Biochemist: The target is an X8 domain-containing protein from Pentapetalae: MNSPMLKILIALLLFTLSFQAYGQFEEWCIADEQTPDEELQRAMDWACEKGGADCSKIKVNQPCYLPNTLKDHASYAFNNYYQRFKHKGASCYFNAAAITTDLDPSHGSCKYELFP

The starting antibody Fv, with heavy (HC) and light (LC) chains each numbered sequentially, is: VH: QVQLVESGGGVVRPGRSLRLSCAASGFTFSDYGMNWVRQAPGKGLEWVAYISPGGSTTYYRDSVKGRFTISRDDSKNTLYLQMNSLRTEDTAVYYCARYPIPIPGVKVSEEDGQVWGLGTTVTVSS VL: DIVMTQSPLSLSVTPGEPASISCRSSQSLIFMFGMNYLDWYLQKPGHSPQLLIYLASNRASGVPDRFSGSGSGTEYTLKISRVEAEDVGVYYCMQDLDFPYTFGQGTKLEIK

Predicted complex (target, then binder):
């Protein structure tokens, strides 16, 4: 008698665990290596000025300043934007200046956010 | 709901200073870039200054650069405009305005939209 | 600086009739995500400005659907399909693509 109910409960549990696993997919948003510097600069400026990214950590003497490259600074800014606003529909597009990765881009003192 | 309230306006002589405040409520203040916009009597709107989320980047219109300083205190949900060396042409109503976060393809909600305060009046006269 | 030019600067409209205001920018306002960084504001007499249209064509919350924005690049239009008495005031376009952000001169709308 309990066997059919147990199968239903197990199926519901497996479904919810599968759904939770999808919601735990780790994904960062970083600069595409092939993006020209001018486009990358404009996209980073947009993220920091209009997009609501907190770009204070890429400033001089801040944890994500070094390496002092446009690509590393833009990667931090893109990810900060993406992680903060992905649940409101923000995407990792930036006019094709950015790509997603499942490899943690954190380095040295610079920790890239990953928000649930 | 989302609200911006300016204060600190007044009547001063040229060369004096004023500090304007803008108290924010009803939203996560630290997520937004903030602006000051002014309107001289009988004139159009004129953007004055911008400060980024986190406060690390500021921009000013040329006519106020070096005299005005925009700042924010996120722990107090307050935006500031320090106005030094005031001139008669600085006479205006000063508004603070919240910069919206534009997300492509997503309609900006009431909560995330652009908001203006009611303004505070600054009069600079001899 | 990006120059914003509105026309007409003054408009007198019979209630119930359409109105159209144009705004021209000195350079393209298209940028990130293909969006047009052009807003429209209404300042009613004695009030602070209120946002009508953002990103050229999106109505702000609470704005009646008789207001519409269109255009792209350097030319933009605000249309009111049927003007009502409450629509009286000064209309501004503004670009928020580059600093300094700049406004058009304003268009004063009056009822005939």

Structural biologist: The structures and binding outcomes here all come from prediction rather than measurement.

Biochemist: What do HC P53V and LC L97V do together?

Structural biologist: Predicted affinity increases, and this mutant becomes the parent. In CDR-H2, proline meets only target G52, whereas valine extends along target A53 and D54. LC 97 grazes target K50 either way, so the HC replacement seems the likelier cause, though this pair cannot separate them.

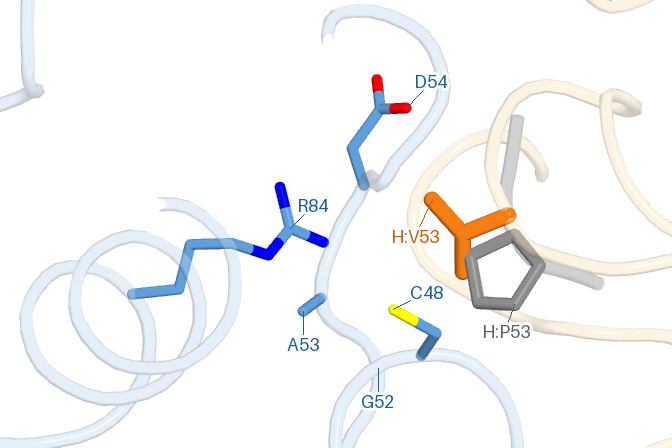
HC P53V beside target G52, A53 and D54, with the old side chain gray, the new one orange and target residues blue. These views use one predicted model apiece and draw its polar contacts as dashes; only those that persist from model to model count as bonds in the text.

Biochemist: What about HC V53Y, I101H and V106D with LC M32T?

Structural biologist: Predicted affinity decreases sharply. No reliable pose emerges, so the new contacts are unknown. The parent's nonpolar side chains cover target residues including G52, F85, G89 and W46; added bulk or polarity may disrupt that packing.

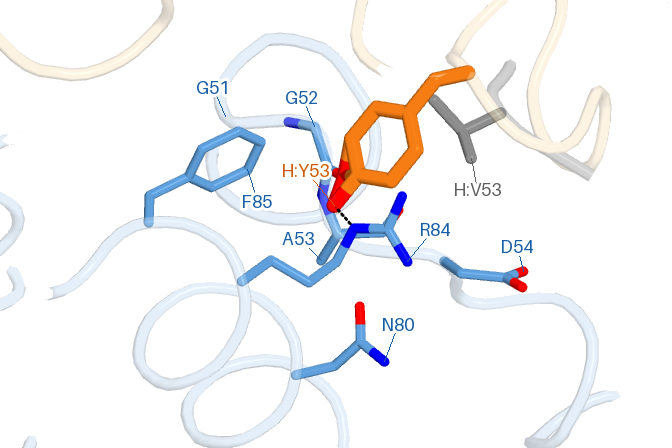
HC V53Y with target G52, A53, D54 and R84.

Biochemist: And HC Y50R and D112E with LC Y37I and D96Q?

Structural biologist: They are predicted to destabilize the complex. HC E112 preserves the salt bridge to target K88, and HC R50 still bonds to the backbone of target E49 but loses the ring's packing. The LC replacements give up hydrogen bonds to target W46 and K50. Any of these losses could contribute.

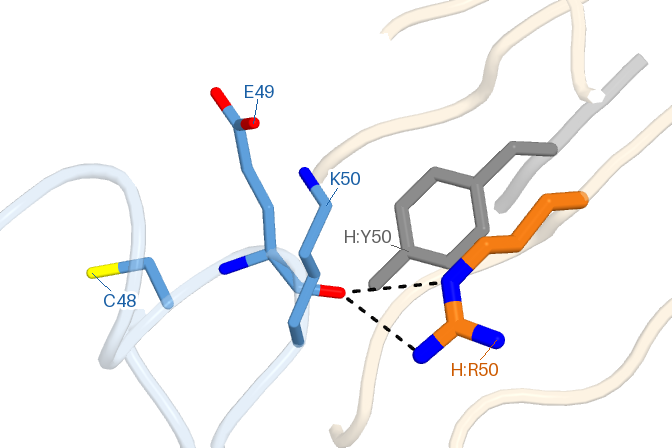
HC Y50R near target C48, E49 and K50.

Biochemist: How does HC G33L fare?

Structural biologist: It is predicted to stabilize the complex and is carried forward. Glycine at this CDR-H1 position makes no lasting contact, while leucine rests against target E49 and K50. It probably fills vacant space, since even charged residues offer nonpolar carbons to pack against.

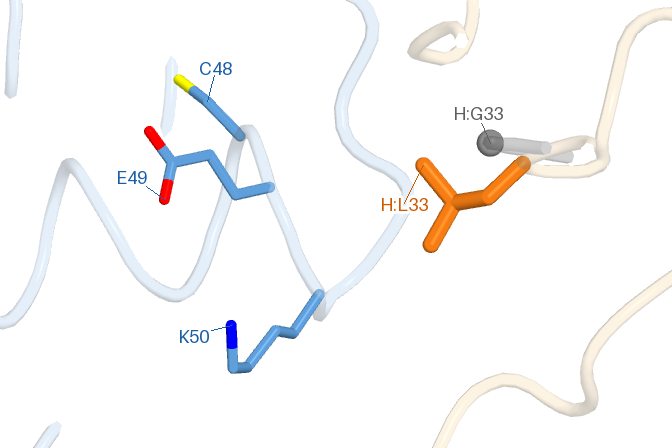
HC G33L beside target C48, E49 and K50.

Biochemist: What happens with LC Y37L?

Structural biologist: Predicted affinity decreases. The CDR-L1 tyrosine hydrogen-bonds to target W46; leucine loses that bond and only brushes target K50. Neighboring LC F31 and M32 also lose some packing, suggesting that the tyrosine helps seat the loop.

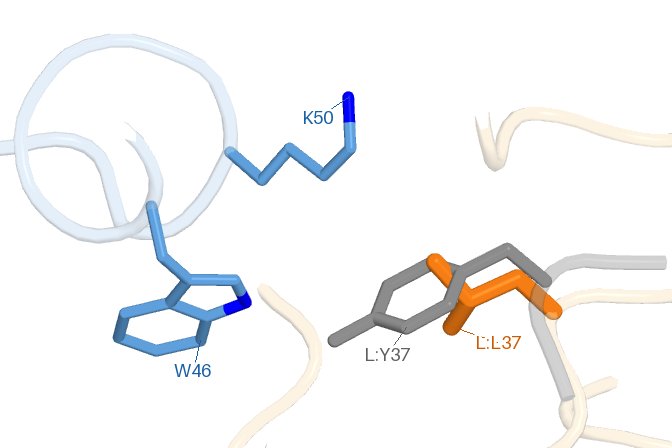
LC Y37L with target W46 and K50.

Biochemist: And HC I103F, in CDR-H3?

Structural biologist: This replacement is predicted to destabilize the complex. Isoleucine lies against target F85, K88 and A90, and phenylalanine keeps these while adding target Y81 and G89. The contacts do not explain the decline, but touching more residues need not mean fitting better.

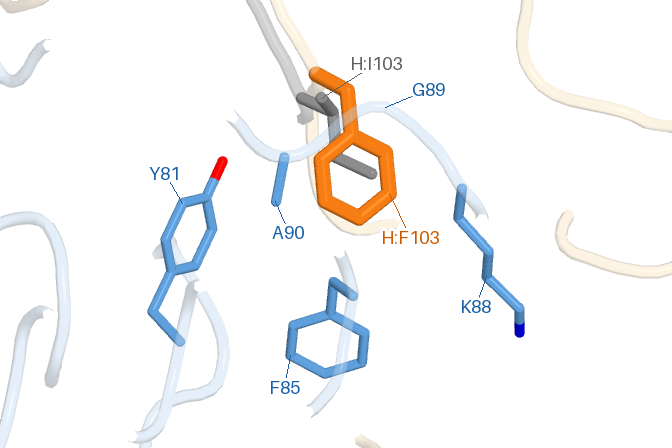
HC I103F among target Y81, F85, K88 and A90.

Biochemist: What comes of HC V53T, I101Y, P102D and P104E?

Structural biologist: A large decrease in predicted affinity. HC T53 bonds to the backbone of target G52 but covers less of that loop, and HC Y101 leaves target F85. HC D102 finds no stable partner, while HC E104 trades target W46 for hydrogen bonds to target Y81 and S91. The new polar contacts apparently cannot repay the lost packing.

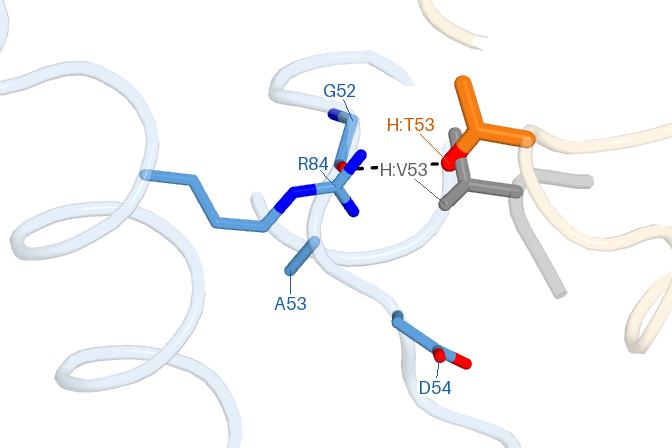
HC V53T near target G52, A53 and D54.

Biochemist: How about HC Y50L and Y59N with LC F31M and Y101F?

Structural biologist: Predicted affinity is about the same, so the parent stays. Both HC replacements lose hydrogen bonds to target E49, and LC M31 retains only target W46. LC F101 now leans on target K50 and HC T57 on target E49, which may compensate.

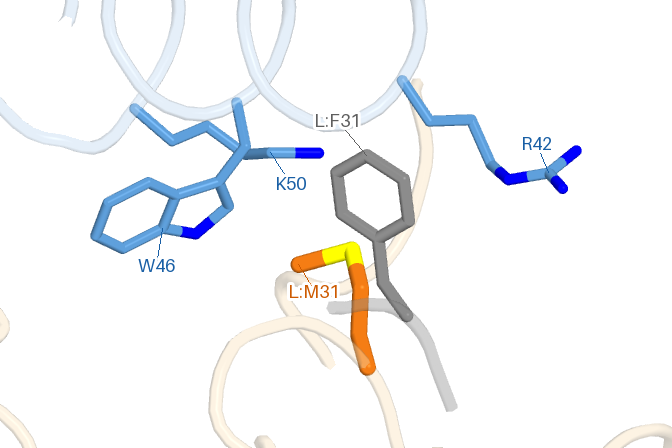
LC F31M with target R42, W46 and K50.

Biochemist: What does HC P104F do?

Structural biologist: It decreases predicted affinity. Proline sits against target W46, whereas phenylalanine makes no persistent contact. Proline's compact ring probably suits this spot, and its backbone restraint may also shape CDR-H3.

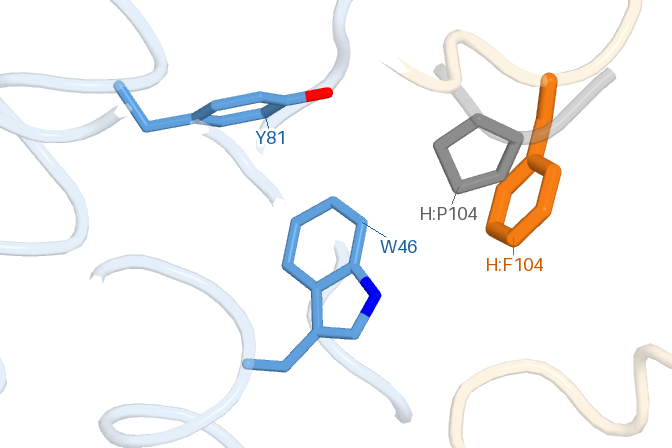
HC P104F with target W46 and Y81.

Biochemist: And HC Y50R, S56W and P104T with LC F33L?

Structural biologist: The set is predicted to destabilize the complex greatly. HC R50 loses the bond to the target E49 backbone, and HC W56 exchanges target K59 for Q62. HC T104 and LC L33 both leave target W46, although they form hydrogen bonds elsewhere. Uncovering that tryptophan is plausibly costly, but no replacement can be blamed alone.

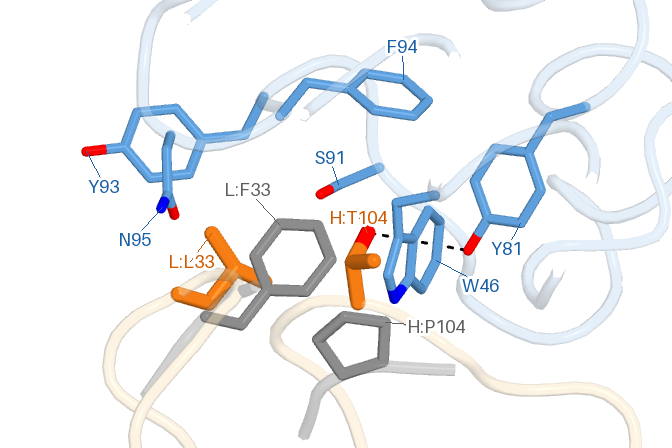
LC F33L and HC P104T with target W46, Y81, S91 and N95.

Biochemist: What about the reversal HC V53P?

Structural biologist: Predicted affinity decreases, isolating valine's advantage. Proline keeps target G52 but gives up A53 and D54. HC L33 also loses its packing and HC D31 its salt bridge to target R84, so valine may help position neighboring CDR-H1.

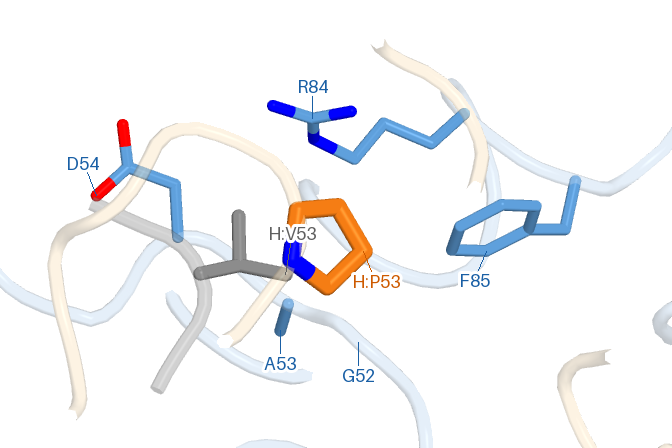
HC V53P near target G52, A53, D54 and R84.

Biochemist: And next door, HC S52V?

Structural biologist: Predicted affinity is essentially unchanged, and serine stays. It skims target C48, and valine only skims target C48 and E49, so this position seems peripheral.

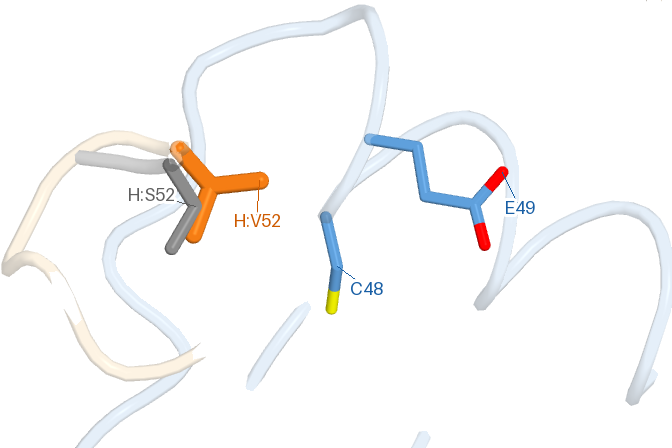
HC S52V beside target C48 and E49.

Biochemist: What follows from HC D31Q and P102K with LC F31Y and D96N?

Structural biologist: Predicted affinity increases, making this the parent. The contacts do not show why. HC Q31 loses the salt bridge to target R84, LC N96 loses a backbone hydrogen bond to target K50, and HC K102 hardly reaches target W46. LC Y31 covers target R42, W46 and K50, just as phenylalanine does.

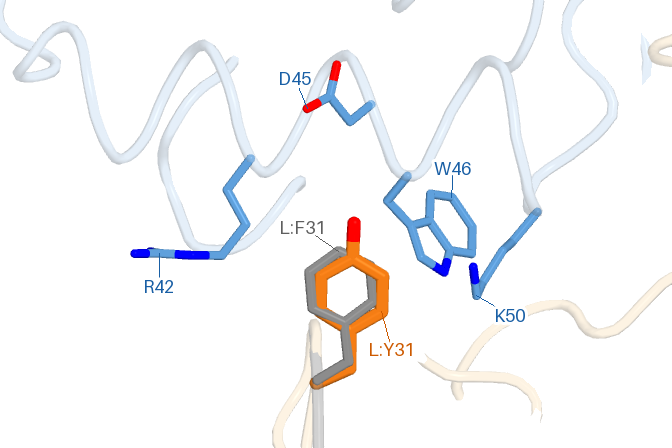
LC F31Y with target R42, D45, W46 and K50.

Biochemist: What does LC Y31F do alone?

Structural biologist: Predicted affinity holds steady, and the parent keeps tyrosine. Both rings lie against target R42, W46 and K50. The hydroxyl therefore looks dispensable, and the preceding gain probably involves the other replacements.

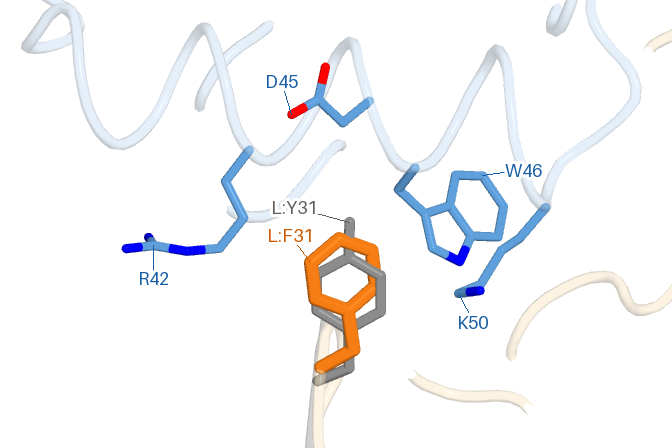
LC Y31F beside target R42, W46 and K50.

Biochemist: And HC L33F and V53I with LC M32I and Y37F?

Structural biologist: Predicted stability is much the same, so none is adopted. HC F33 spreads across target C48 through G52, while HC I53 loses target A53 and LC I32 loses target F94 and N95. Gains and losses may cancel. LC F37 packs against target W46 without the hydrogen bond, hinting that a ring serves there better than leucine.

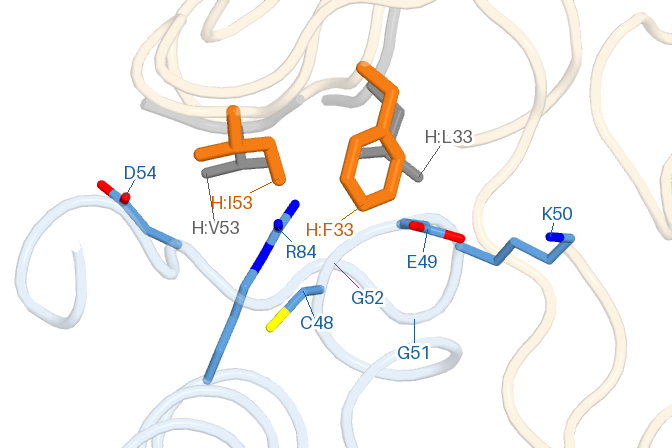
HC L33F and V53I with target E49, K50, G52 and D54.

Biochemist: Which mutant is best overall?

Structural biologist: The one carrying HC D31Q, G33L, P53V and P102K with LC F31Y, D96N and L97V. Its predicted affinity is far above the start's, and its interface is modelled with confidence: VH: QVQLVESGGGVVRPGRSLRLSCAASGFTFSQYLMNWVRQAPGKGLEWVAYISVGGSTTYYRDSVKGRFTISRDDSKNTLYLQMNSLRTEDTAVYYCARYPIKIPGVKVSEEDGQVWGLGTTVTVSS VL: DIVMTQSPLSLSVTPGEPASISCRSSQSLIYMFGMNYLDWYLQKPGHSPQLLIYLASNRASGVPDRFSGSGSGTEYTLKISRVEAEDVGVYYCMQNVDFPYTFGQGTKLEIK

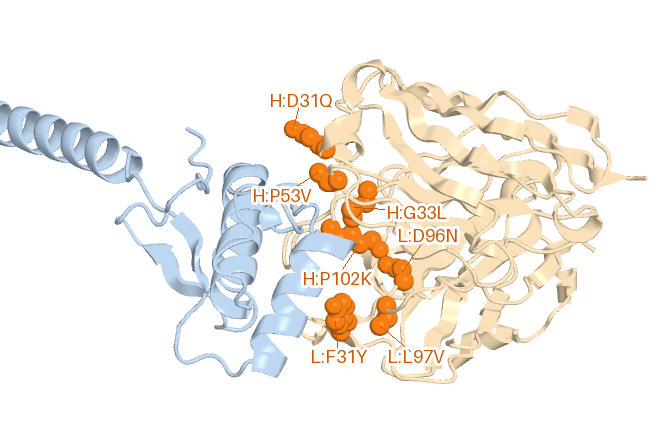
The whole final complex, with the target pale blue, the binder pale orange and side chains that differ from the start as orange spheres.

Biochemist: So what does this target want from a binder?

Structural biologist: The predictions favor nonpolar packing along target E49 to D54, most clearly leucine over glycine at HC 33 and valine over proline at HC 53. Around helical target W46, they favor proline at HC 104 and a ring, such as tyrosine, at LC 37. LC M32, LC F33 and either aromatic at LC 31 complete that patch. HC I101 and I103 cover target F85, and an acid at HC 112 pairs with target K88, though of these only HC 103 is tested alone.

They disfavor phenylalanine at HC 103 or 104, leucine at LC 37, and combinations that trade nonpolar packing for polar contacts. Extra bulk or hydrogen bonds alone do not guarantee higher predicted affinity.